# Fitting a minibinder to a Flexivirga pyridoxamine 5'-phosphate oxidase family protein

This site poses a problem of mixed chemistry. Its strands display tryptophans and valines that suit nonpolar partners, while nearby arginines, lysines and loop backbone need polar partners if they are buried. The target is a pyridoxamine 5'-phosphate oxidase family protein from Flexivirga, possibly just one domain of it.

Target sequence: MSDLSEATAKALAKSKVAWLVLPDEQTVPVWYAAATDAALIVGGPGEQSVPELPPAIRVILRDKDTRAAVGPVDAWPVRLQPGTEPWEDAATALLAARQNNPPGGLREHWAAECTLWSIDLTGPHETDDEAQTVSS

Starting 88-residue minibinder: QKKIKSILKKAKRLLKRFFKALKENKDYDENYALNALFQFMASIFFPVDDSKEYDEIVKKLKKIVKDFFKEYGLDYKIILDELDKILQ

Folding the sequences together gives this model.
């Protein structure tokens, strides 16, 4: 995956903090686990305060070396469903990002009471099998 | 510099209220404290272009948070270590 700029890909992979920029210009700081072209986050009771995210937002990442802002860049939050492979993979990554042995039962708490989001930094797929031109 | 001092003074007042609420919560939870403190600290300097200013603010905020943990008799070691790694 090389659709991200070099600066964006570096910031995503190397830093652990980002700011979600909502359409009303509200900013929400989050810690995240890096995935390929996405930032994985958890929000909910006892976790980060993350509002319901609209289908499109922007994200400001941080260069780890300079602390400089990288972005804003467009992003597409995806709510992950407990019990699916994407949710389980994200939960595993988020638990691994917690370096200080998180409390037991956290995965269960996340499934029951929280929301895991994939904040995708690449746009919606253009590789749909319905490759047709839509005129408006 | 005067901006940083003003920011830290306000932050200390807000953190005092946070720690009072945390002490009154019988179900103190290090995970909750970590997440709340992270979002509080990260919201103060969103986002900065000056790495020295960032480092100075984070260092001083960590000291204030550490002092409050000690004042309220709470274990701070794990939380501060994780905050440091997230915010570096």

All structures and effects on binding described here were computed, not measured. The binder met the target mainly through its second and fourth helices. Each variant changed binder residues in the working design, the best so far, and was compared with it.

## 1. Positions 82 and 88

With lysine in place of Glu82 and tryptophan in place of Gln88, predicted affinity was lower. Glu82, on the fourth helix, had formed a salt bridge with the target's Arg98, whereas lysine found no steady partner. Terminal Trp88 lay against the target's Arg67. Charge reversal may have hurt, but the mutations were not separated, and neither was kept.

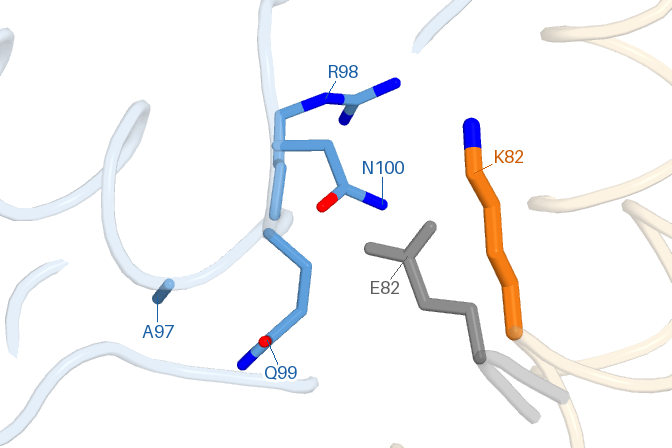
Lysine in place of Glu82 near the target's Arg98 and Gln99, with the old side chain gray, the new one orange and target residues blue. The close-ups each come from a single predicted structure, whose polar contacts are dashed; the description keeps to bonds found in a majority of the models.

## 2. Position 34

Tyrosine in place of Leu34 left predicted affinity about the same. This second-helix residue still touched the target's Arg98 and now reached its Trp31, but the binder's Phe38 lost contact with the target's Pro29. Leucine stayed.

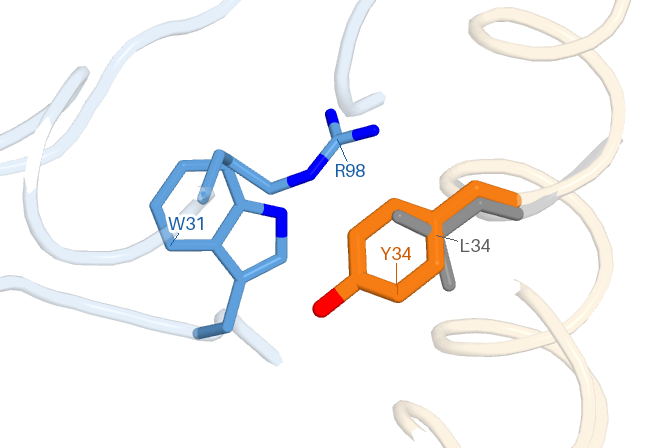
Tyrosine in place of Leu34, with the target's Trp31 and Arg98.

## 3. Position 88

The calculation was indifferent to tyrosine in place of Gln88. The ring rested on the target's Arg67, and the residue's backbone hydrogen bond moved from the target's Arg62 to its Lys64. Glutamine was retained.

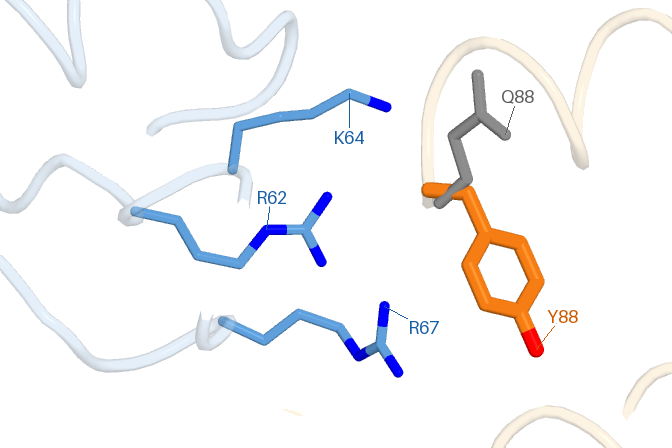
Tyrosine in place of Gln88, with the target's Arg62, Lys64 and Arg67.

## 4. Positions 22 and 54

Isoleucine in place of Leu22, with tryptophan in place of Tyr54, was expected to reduce affinity sharply. No reliable complex emerged. First-helix Leu22 had made no steady target contact, while third-helix Tyr54 had lain against the target's Arg62 and Arg67, hydrogen-bonding to the former. Either ring bulk or disturbed helix packing could have been responsible. Both were dropped.

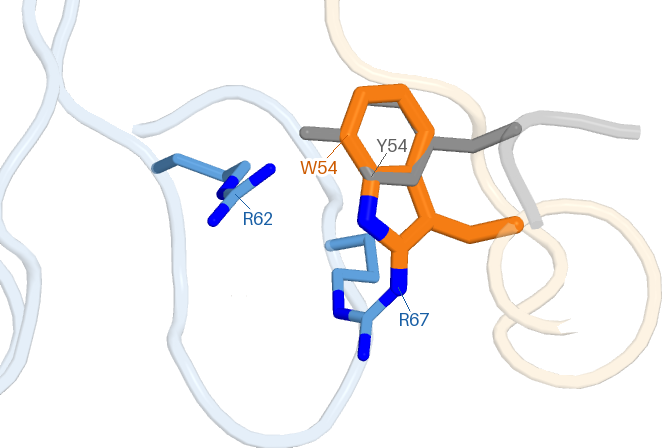
Tryptophan in place of Tyr54, with the target's Arg62 and Arg67.

## 5. Position 86

Glutamine in place of Ile86 was strongly disfavored by the calculation, which could not place the binder with confidence. Isoleucine, on the fourth helix, had rested against the target's Trp31, and a polar amide was probably a poor cover for that ring. Isoleucine remained.

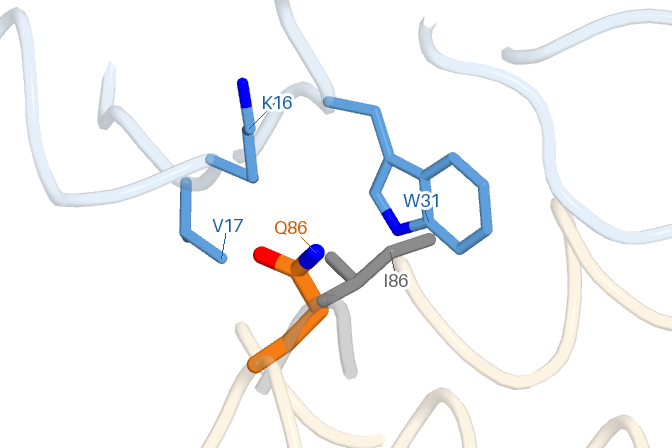
Glutamine in place of Ile86, with the target's Lys16, Val17 and Trp31.

## 6. Position 38

Tyrosine in place of Phe38 gave a far lower predicted affinity and an uncertain binding mode. From the second helix, phenylalanine had nestled among the target's Val17, Pro29, Val30 and Trp31. This nonpolar patch likely offered the hydroxyl neither room nor a partner, and the mutation was discarded.

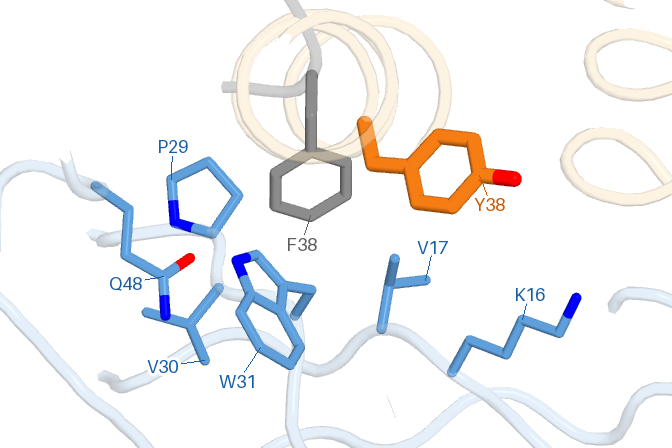
Tyrosine in place of Phe38, with the target's Val17, Pro29, Val30 and Trp31.

## 7. Positions 46 and 85

Leucine in place of Phe46, with histidine in place of Lys85, was expected to enhance affinity. At the end of the second helix, leucine kept contact with the target's Trp19 and Thr27 but not its Ile60. Lys85 had touched only the target's Gln99; histidine also reached its Lys16 and Arg98 and hydrogen-bonded to its Ala97 backbone. A largely neutral ring may suit these positive neighbors better, though neither mutation was tested alone. This became the working design.

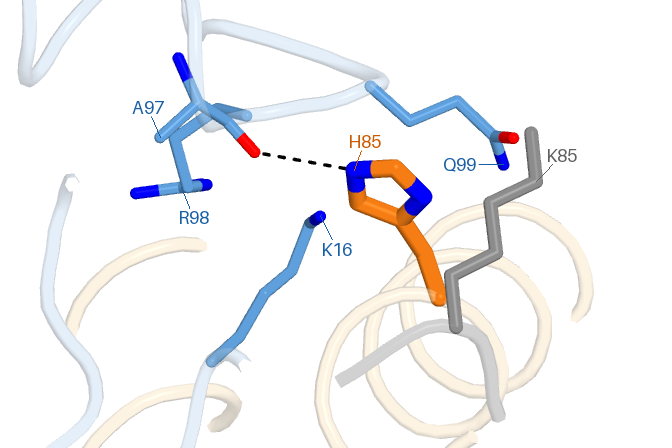
Histidine in place of Lys85, with the target's Lys16, Ala97, Arg98 and Gln99.

## 8. Positions 82 and 86

A variant with threonine in place of Glu82 and tyrosine in place of Ile86 was expected to be a much weaker binder. Its placement was unresolved. Glu82 had by now engaged the target's Arg98, Gln99 and Asn100, probably beyond threonine's reach, while tyrosine added bulk at the contact with the target's Trp31. The pair was rejected.

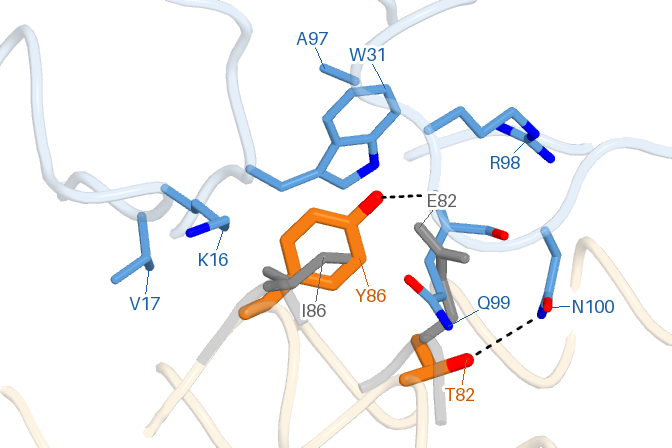
Tyrosine in place of Ile86 and threonine in place of Glu82, with the target's Trp31, Arg98, Gln99 and Asn100.

## 9. Positions 31 and 82

With leucine in place of Asn31 and aspartate in place of Glu82, predicted affinity fell steeply. No dependable arrangement was found. Second-helix Asn31 had hydrogen-bonded to the target's Glu47, Arg98 and Gly46 backbone, which leucine's side chain cannot do. Aspartate kept the charge but shortened its reach. Either could have mattered, and neither was adopted.

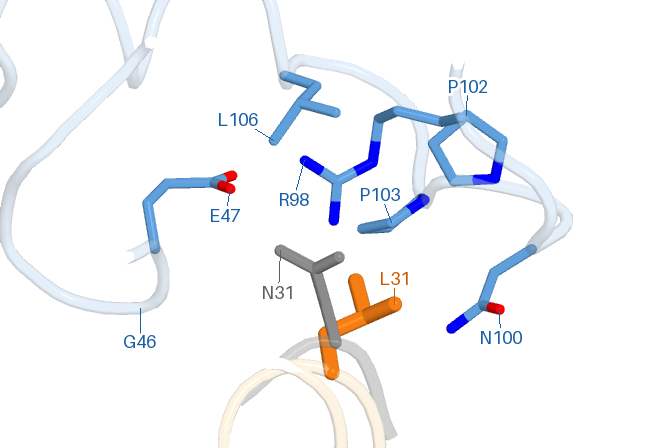
Leucine in place of Asn31, with the target's Gly46, Glu47 and Arg98.

## 10. Position 86

Tyrosine in place of Ile86, on its own, was heavily disfavored by the calculation. It still met the target's Trp31, but the binder's Tyr32 left the target's Gly46, and its Asn35 lost a hydrogen bond to the target's Glu47. The ring may have shifted the binder. The working design stood.

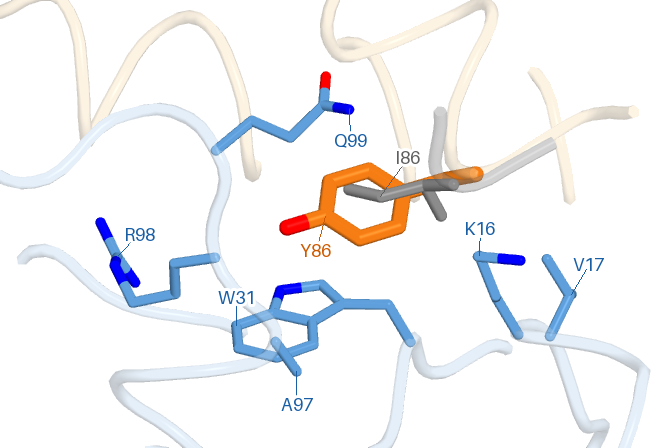
Tyrosine in place of Ile86, with the target's Lys16, Trp31 and Arg98.

## 11. Positions 45 and 86

Leucine in place of Phe45, with tyrosine in place of Ile86, gave a higher predicted affinity. Second-helix Phe45 had touched the target's Trp19. Now the binder's Ala42 did so, the Leu45 and Leu46 backbones hydrogen-bonded to the target's Arg62, and Leu46 reached its Ile60. Tyr86 stayed on the target's Trp31, although the Glu82 salt bridge disappeared.

Only Leu45 distinguished this variant from the previous one, suggesting that a smaller side chain let the helix settle differently. Both mutations entered the working design.

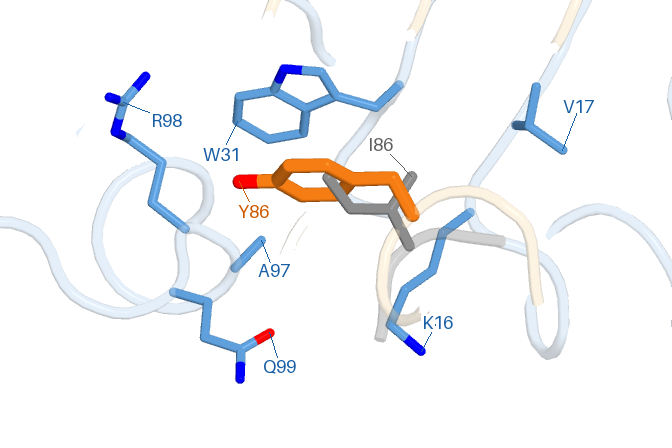
Tyrosine in place of Ile86, with the target's Lys16, Val17 and Trp31.

## 12. Positions 45 and 54

Proline in place of Leu45, with methionine in place of Tyr54, was expected to reduce affinity greatly. The complex could not be modelled convincingly. Proline may have distorted the backbone that bonded to the target's Arg62, while methionine removed the ring lying against its Arg62 and Arg67. Neither was carried forward.

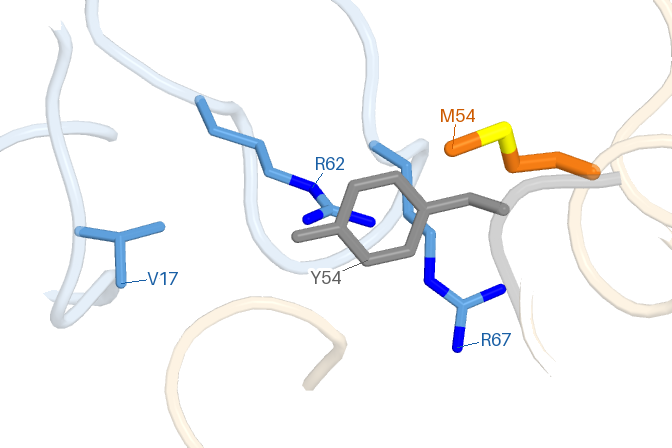
Methionine in place of Tyr54, with the target's Arg62 and Arg67.

## 13. Positions 42 and 87

Predicted affinity was much lower with methionine in place of Ala42 and tyrosine in place of Leu87. Methionine kept the second helix's contacts with the target's Trp19 and Pro29 and added its Val17. Residue 87, ending the fourth helix, only grazed the target's Arg67 in either form. These contacts did not explain the loss, and both mutations were dropped.

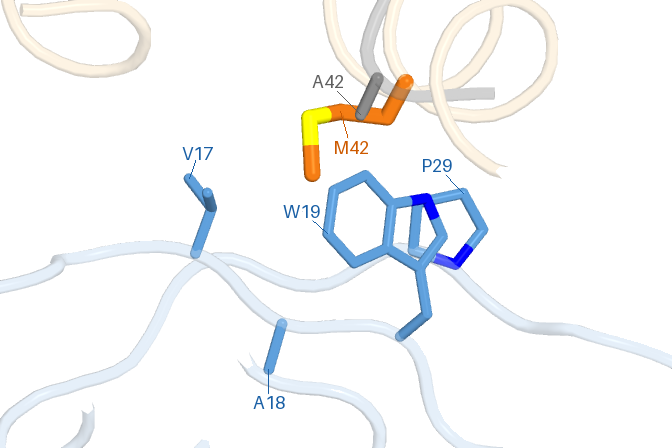
Methionine in place of Ala42, with the target's Val17, Trp19 and Pro29.

## 14. Positions 82 and 86

Asparagine in place of Glu82, with isoleucine in place of Tyr86, made little difference to predicted affinity. Glutamate had been touching only the target's Gln99, which asparagine merely brushed. Isoleucine covered the target's Trp31 as tyrosine had, hinting that tyrosine was dispensable. The working design was unchanged.

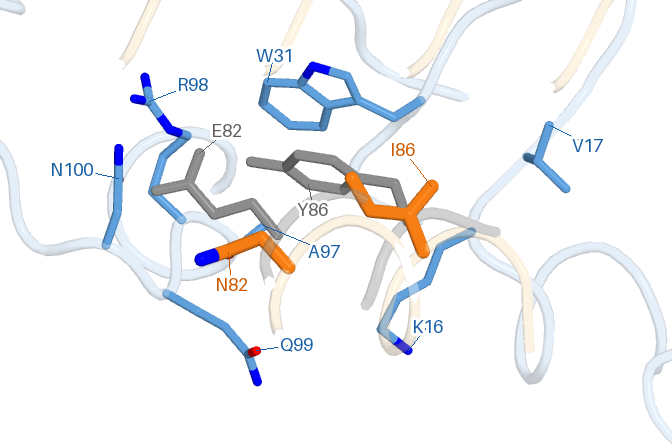
Isoleucine in place of Tyr86 and asparagine in place of Glu82, with the target's Trp31, Gln99 and Asn100.

## 15. Positions 35 and 85

Arginine in place of Asn35, with glutamate in place of His85, was expected to make a far weaker binder. Second-helix Asn35 had hydrogen-bonded to the target's backbone from Gly46 to Gln48; arginine lost those bonds and brought positive charge near the target's Arg98. Glu85 formed a salt bridge with the target's Lys16 but gave up the bond to its Ala97. The new bridge apparently could not compensate, and both were rejected.

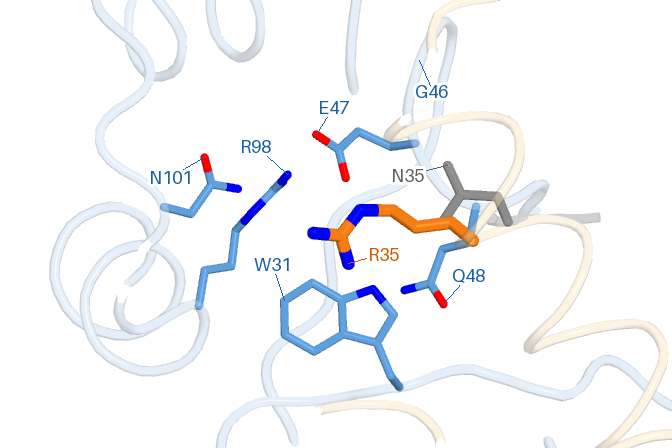
Arginine in place of Asn35, with the target's Gly46, Glu47, Gln48 and Arg98.

## 16. Position 82

Leucine in place of Glu82 was neither favored nor disfavored by the calculation. Both side chains touched the target's Gln99, and this working design had no salt bridge there to lose. Glutamate stayed.

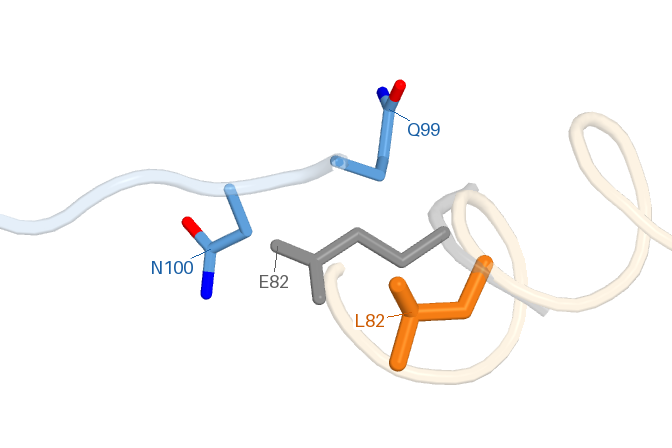
Leucine in place of Glu82, with the target's Gln99 and Asn100.

## 17. Position 50

With threonine in place of Asp50, predicted affinity was higher. This loop residue only skimmed the target's Thr66 and Arg67 before and after. Farther away, the binder's Glu82 regained its salt bridge with the target's Arg98, and its Asn31 hydrogen-bonded to the target's Gly46 backbone. The effect was probably indirect, perhaps through loop shape. Threonine was kept.

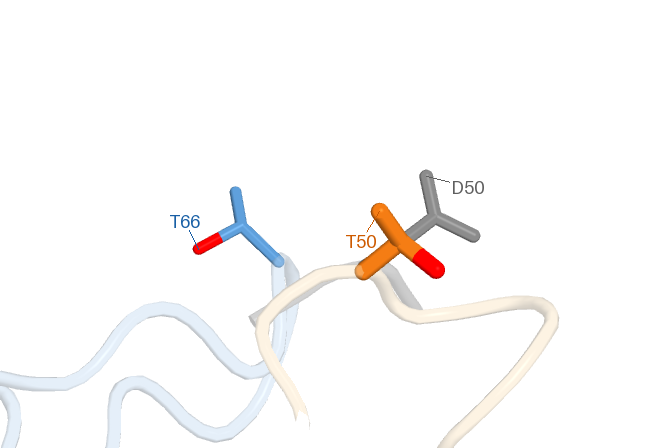
Threonine in place of Asp50, with the target's Thr66.

## What this target wants

The last variant was the best overall, with a confidently modelled interface and a predicted affinity far above the starting design's. It carried Leu45, Leu46, Thr50, His85 and Tyr86.

Final sequence: QKKIKSILKKAKRLLKRFFKALKENKDYDENYALNALFQFMASILLPVDTSKEYDEIVKKLKKIVKDFFKEYGLDYKIILDELDHYLQ

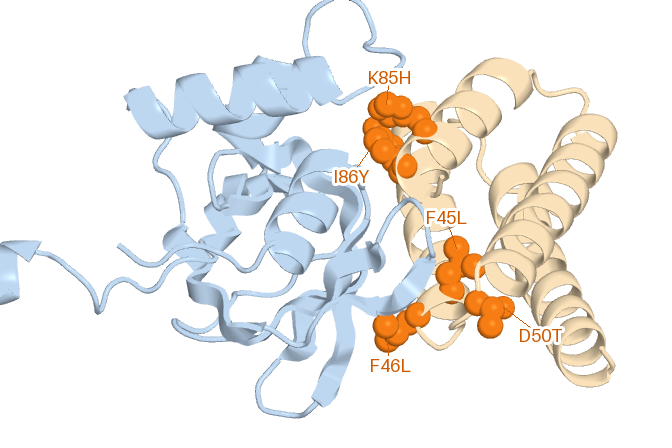
The whole final complex, with the target pale blue, the binder pale orange and side chains that differ from the start as orange spheres.

The predictions favored a nonpolar center: the binder's Phe38 against the target's Val17, Val30 and Trp31, and isoleucine or tyrosine at 86 over that tryptophan, with tyrosine succeeding only alongside Leu45. Near the target's Trp19 and Arg62, the favored arrangement was a small Ala42 followed by leucines at 45 and 46.

Around this center, the preferred designs kept the binder's Asn31, Asn35 and Gln39 hydrogen-bonding around the target's Gly46 to Ser49 loop, His85 beside its Ala97, and Tyr54 and Asp55 against its Arg67, with threonine in the loop at 50. The binder's Glu82 paired with the target's Arg98, but neutral replacements were tolerated when that bridge was absent.

The clearest things to avoid were a hydroxyl at binder position 38 and an amide at 86. Positive charge near the target's Arg98, proline at binder position 45, and replacements for the binder's Asn31, Ala42 or Tyr54 were also disfavored by the calculation, though only in paired mutations that left the cause uncertain.